Biochemist: The target is the UPF0342 protein FD47_GL001519 from Lentilactobacillus parafarraginis.

Target sequence: MADTLTNKATELQAEFKKSTQFQELKTAFESIKAEPETYKLFTEFQKLQLSLQQQQMQGQQPADTDIQKAQDMANEVKQNQAIENLMTKEKALNDLLNDVNRIVTQPIIDLYRD

Starting minibinder: MSFAEMVKPFIEIVMSIIKRQLARKKAKGKGSKKAEKKAKKALKFLKDFADELEALAGDDQEQREEERR

A model of the two together, with the target as the first chain:
Amino acid sequence: MADTLTNKATELQAEFKKSTQFQELKTAFESIKAEPETYKLFTEFQKLQLSLQQQQMQGQQPADTDIQKAQDMANEVKQNQAIENLMTKEKALNDLLNDVNRIVTQPIIDLYRD
Amino acid sequence: MSFAEMVKPFIEIVMSIIKRQLARKKAKGKGSKKAEKKAKKALKFLKDFADELEALAGDDQEQREEERR
Repeated sequence: MADTLTNKATELQAEFKKSTQFQELKTAFESIKAEPETYKLFTEFQKLQLSLQQQQMQGQQPADTDIQKAQDMANEVKQNQAIENLMTKEKALNDLLNDVNRIVTQPIIDLYRD
Repeated sequence: MSFAEMVKPFIEIVMSIIKRQLARKKAKGKGSKKAEKKAKKALKFLKDFADELEALAGDDQEQREEERR
């Protein structure tokens, strides 16, 4: 038995995939994947973040070379137009999803009001 | 999780480390004007970047209107 909510969710997905926000995010991500150096920066960033986070949680002093590497990497991320564009499109998509979520969940909010 | 939401905590960790190093050198009398200037320049860059990432992450209505510049 396909229920009505599931059918409407499928229709919503179809509209979401047509949205400007989704299409632009898709294009931005494909641009990053087409640039191997940018994609590698994306993954190496995560490795360094985890390492520094672990060291800080353990009260360890990161090596000066790791601190310099982190500053250099932040610079590279900030200056990378494809990554900056991706983040802008992610923001726009998140705003859309927040609006959709607010509409769907408003009855819950109304239930708890008063 | 968006990439901006992932990057912001990293930037804040790096800023924290730099601030701590600067404070330690100053407490030991080993601070220099050159080292302090370099650290302040890095902190300004990281702070500006963290503020940009905060706006991009869509942190949320609860913090947006009182966000400091």

Structural biologist: All structures and binding effects here are predicted by computer, not measured in a laboratory.

Biochemist: What does the binder swap E52I do?

Structural biologist: Predicted affinity decreases. E52, on the binder's second helix, forms a salt bridge with target K78. Isoleucine has no charge to offer that lysine, which may be why the variant gets no reliable placement.

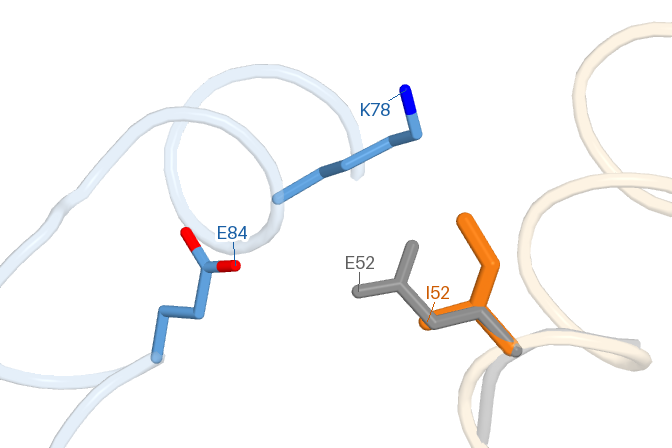
E52I near target K78 and E84, with the old side chain gray, the new one orange and target residues blue. Throughout, dashed lines are the polar contacts of just the one model drawn; the description keeps to bonds found in a majority of the models.

Biochemist: And V7Y, on the first helix?

Structural biologist: There is a large decrease in predicted affinity. Binder V7 rests against target F45, whereas the tyrosine variant's position is uncertain. The site probably has little room beyond a valine.

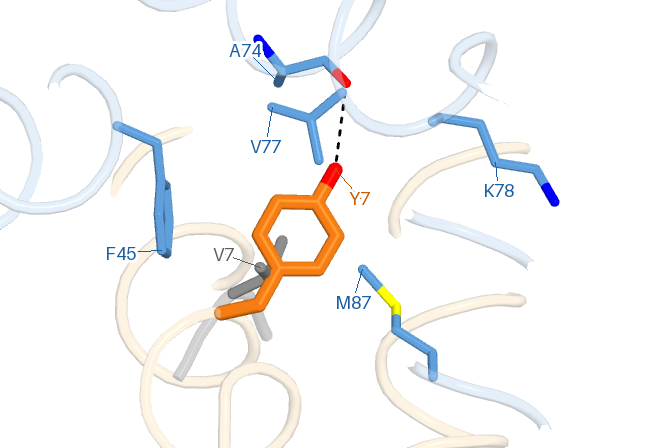
V7Y with target F45, A74, V77, K78 and M87.

Biochemist: How about V7I+F10L?

Structural biologist: Predicted affinity decreases, and the pose is unreliable. In the baseline, binder V7 meets target F45, while binder F10 nestles among target F45, L48, Q49, L52 and A70. Isoleucine may crowd its site, or leucine may underfill the ring's space; this step can't separate the two.

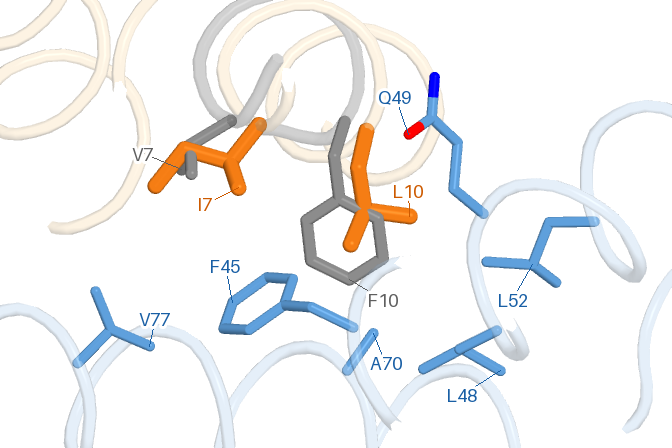
V7I+F10L with target F45, L48, Q49, L52, A70 and V77.

Biochemist: What happens with Q61D in the binder?

Structural biologist: Predicted affinity holds about level, so the baseline stays. This second-helix glutamine only grazes target R102. Aspartate could in principle pair with that arginine, but it finds no consistent partner.

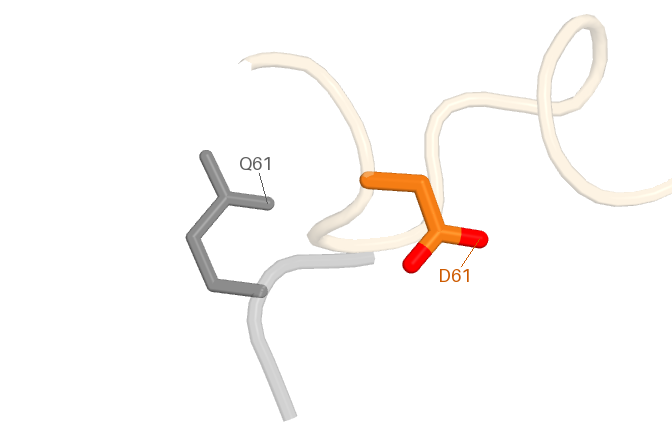
Q61D, with the old binder laid onto the new pose and no target residue near enough to draw.

Biochemist: Then F10L+Q61R?

Structural biologist: Predicted affinity decreases sharply, with no dependable pose. The binder again loses the ring that sits by target F45, L48 and L52, and it gains a positive charge where its glutamine brushes target R102. Poorer packing and charge repulsion are both plausible.

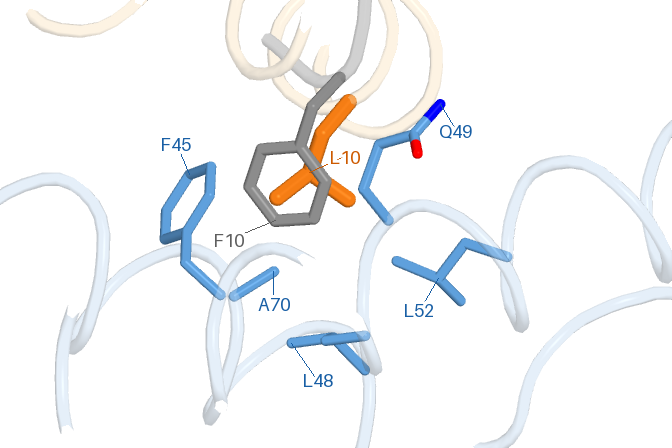
F10L with target F45, L48, Q49, L52 and A70.

Biochemist: What about F10Q+S16H?

Structural biologist: A steep decrease in predicted affinity follows, and the binder can't be placed with certainty. Glutamine brings a polar amide to the largely hydrophobic site of binder F10, while histidine replaces a serine that hydrogen-bonds to target Q56. Either could contribute.

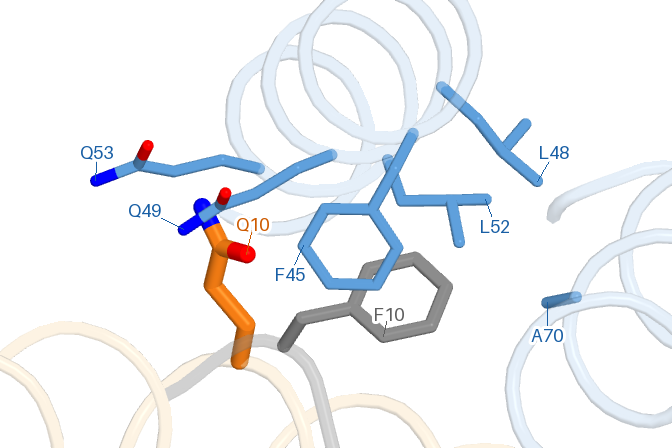
F10Q laid onto the earlier design's pose, with target F45, L48, Q49, L52, Q53 and A70.

Biochemist: Where does V14I+A55L leave things?

Structural biologist: Predicted affinity is essentially unchanged, and neither swap is kept. Binder I14 contacts target A70 as valine does, and binder L55 only skims target K91, like alanine. The extra bulk finds no new partners. Elsewhere, binder F3, F10 and S16 lose contact with target F45, A70 and Q56, respectively.

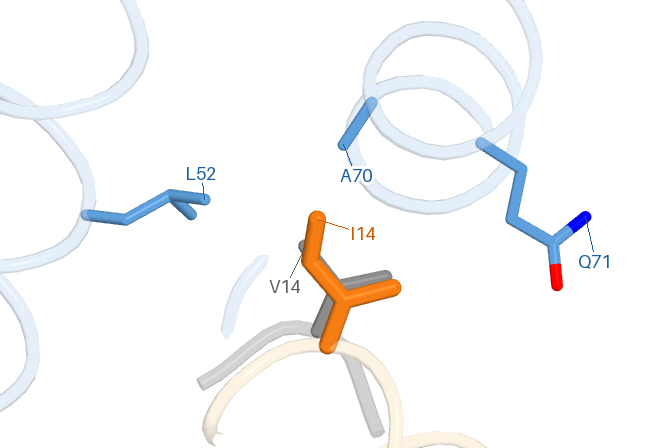
V14I with target L52, A70 and Q71.

Biochemist: And M6I+F49A?

Structural biologist: Predicted affinity decreases greatly, leaving no trustworthy pose. Binder M6 lies against target Q46, and binder F49 covers target A74, V77 and K78. Alanine would leave that patch exposed, and branched isoleucine may fit less well than flexible methionine, but their shares are unknown.

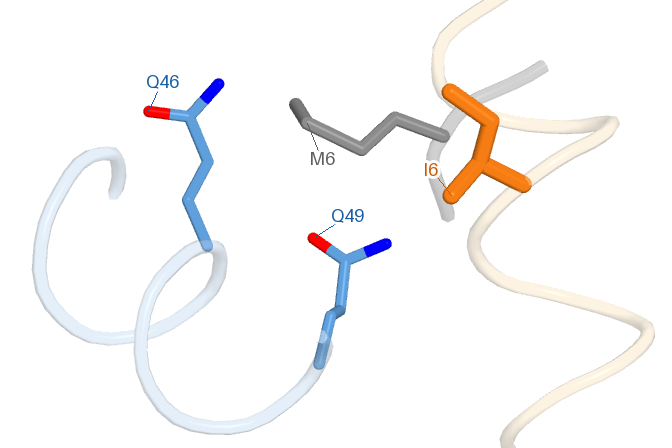
M6I with target Q46 and Q49.

Biochemist: What comes of I17L?

Structural biologist: Predicted affinity increases, making this the new baseline. Both side chains, on the binder's first helix, meet target P62 and I67, so local contacts don't explain the gain. Leucine generally suits helices better and may seat this one differently. Binder A4 gains a backbone hydrogen bond to target E90, binder R24 a salt bridge to target D64, and binder L56 contact with target K91. Meanwhile, binder S16 and F45 let go of target Q56 and A74, respectively.

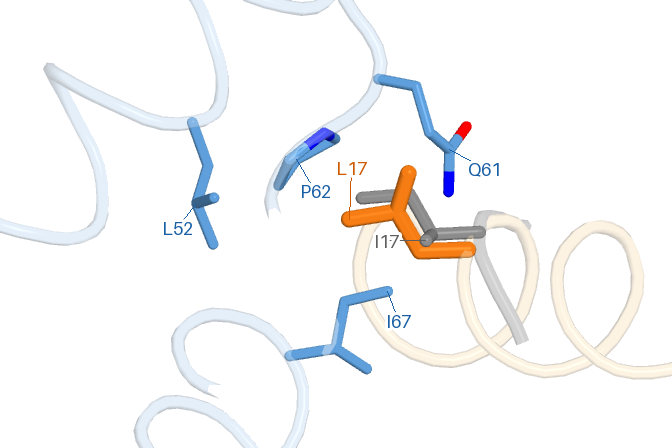
I17L with target L52, Q61, P62 and I67.

Biochemist: How does M6F compare?

Structural biologist: It decreases predicted affinity. Methionine lies against target Q46, but the ring only brushes target F45 and Q49. Binder R24 also trades its salt bridge with target D64 for contact with target Q61. An unbranched, flexible chain seems to suit position 6 better.

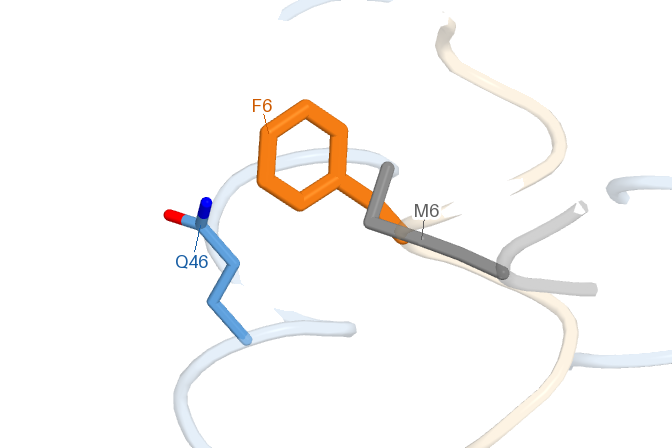
M6F with target Q46.

Biochemist: What is the result of F10R+E52Q?

Structural biologist: Predicted affinity decreases heavily, and the binding mode is unresolved. Arginine puts a charge where the binder's ring meets target F45, L48 and L52, and glutamine lacks the charge for a salt bridge with target K78. Both look unfavorable, though neither is isolated here.

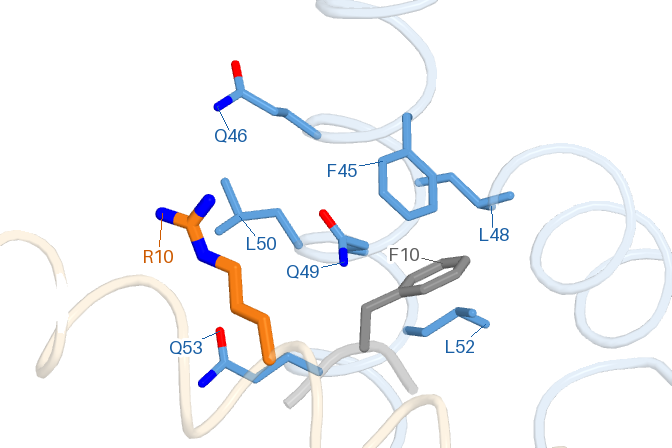
F10R with target F45, Q46, L48, Q49, L50, L52 and Q53.

Biochemist: And S2T+F49Y?

Structural biologist: Predicted affinity increases, and both swaps join the baseline. In the binder's opening loop, threonine meets target E90 just as serine does. Binder Y49 keeps the phenylalanine's contact with target K78 but not with target V77, and binder R24 loses its salt bridge to target D64. Those contacts don't account for the gain. A ring with a polar tip may suit the charged surroundings, but threonine could matter too.

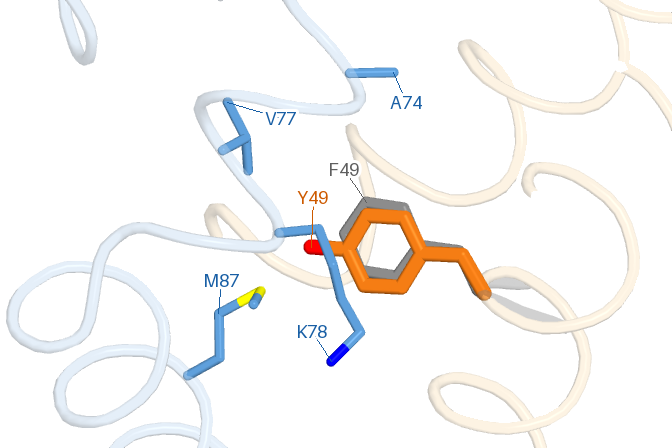
F49Y with target A74, V77, K78 and M87.

Biochemist: What does Y49R+E52M give?

Structural biologist: A large decrease in predicted affinity, with an uncertain pose. Both original binder residues engage target K78, tyrosine through packing and glutamate through charge. The swaps remove ring and acid together and add a positive charge that may repel the lysine.

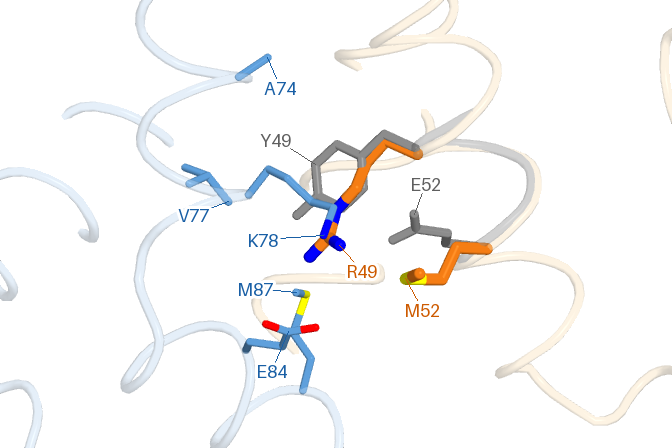
Y49R+E52M laid onto the earlier design's pose, with target A74, V77, K78, E84 and M87.

Biochemist: How about A4M?

Structural biologist: Predicted affinity hardly moves, so the baseline keeps alanine. At the start of the binder's first helix, methionine preserves the contact with target M87 and the backbone hydrogen bond to target E90, and also reaches target K91. Binder F3 gains contact with target V77, while binder R20 loses a hydrogen bond to target Q61. These changes may offset each other.

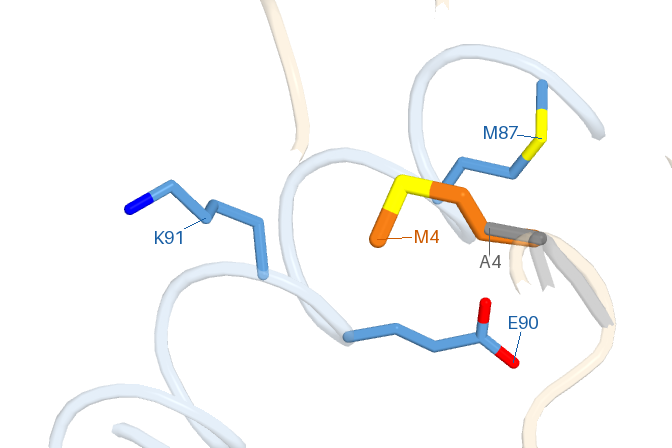
A4M with target M87, E90 and K91.

Biochemist: And K38Y+L53A?

Structural biologist: Predicted affinity decreases. Binder Y38 hydrogen-bonds to target Q68, which the lysine only grazes, and binder F3 and Y49 pick up target V77. However, binder L53 sits against target M87, which alanine scarcely reaches. Losing that hydrophobic cover may outweigh the gains, though the swaps aren't tested separately.

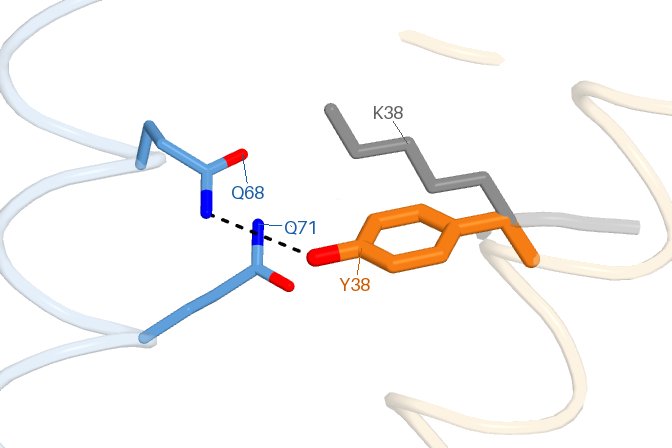
K38Y with target Q68 and Q71.

Biochemist: What happens with A4L+I11L?

Structural biologist: Predicted affinity increases, and the pair is carried forward. Binder L4 keeps alanine's contact with target M87 and its backbone bond to target E90. Binder L11 lightly touches target A74, where isoleucine has no regular partner. Binder F3 gains target V77, while binder E52 comes near the like-charged target E84. The fit may be subtly better, but A4M shows that bulk at position 4 isn't enough, and neither leucine can be credited alone.

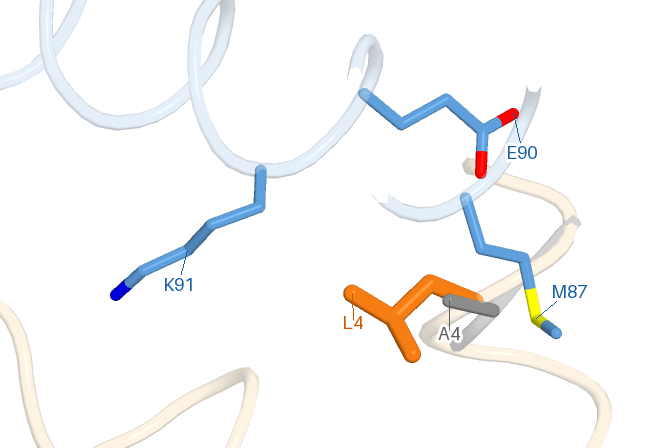
A4L with target M87, E90 and K91.

Biochemist: Which design is best overall?

Structural biologist: The one carrying S2T+A4L+I11L+I17L+F49Y. Its predicted affinity is far above that of the starting design, and its interface is modelled with confidence.

Final sequence: MTFLEMVKPFLEIVMSLIKRQLARKKAKGKGSKKAEKKAKKALKFLKDYADELEALAGDDQEQREEERR

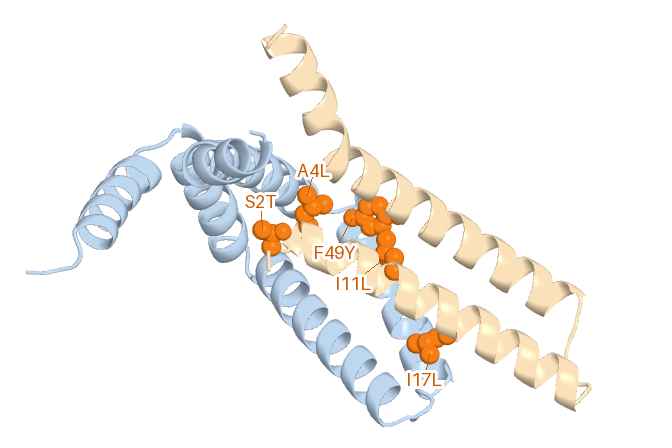
The final complex, with the target pale blue, the binder pale orange and side chains that differ from the start as orange spheres.

Biochemist: So what does this target want from a binder?

Structural biologist: The predictions favor a hydrophobic stripe along the binder's first helix. Binder F3 fits among target F42, F45, V77, I83, L86 and M87, and binder F10 lies by target F45, L48, L52 and A70. Every variant replacing F10 has lower predicted affinity, although each carries another swap. Between those rings, the models prefer flexible methionine at binder position 6 and compact valine at 7. Leucine is favored at 17, facing target P62 and I67, and the paired leucines at 4 and 11 also do well.

On the binder's second helix, they favor an aromatic residue at 49 and glutamate at 52, both against target K78. In the final model, binder Y49 also hydrogen-bonds to target E84. Leucine at binder position 53 probably helps by covering target M87.

The predictions argue against large rings at binder positions 6 and 7, smaller or polar residues at 10, losing the ring at 49, and removing the negative charge at 52. What they favor are conservative swaps that preserve this hydrophobic core and the salt bridge beside it.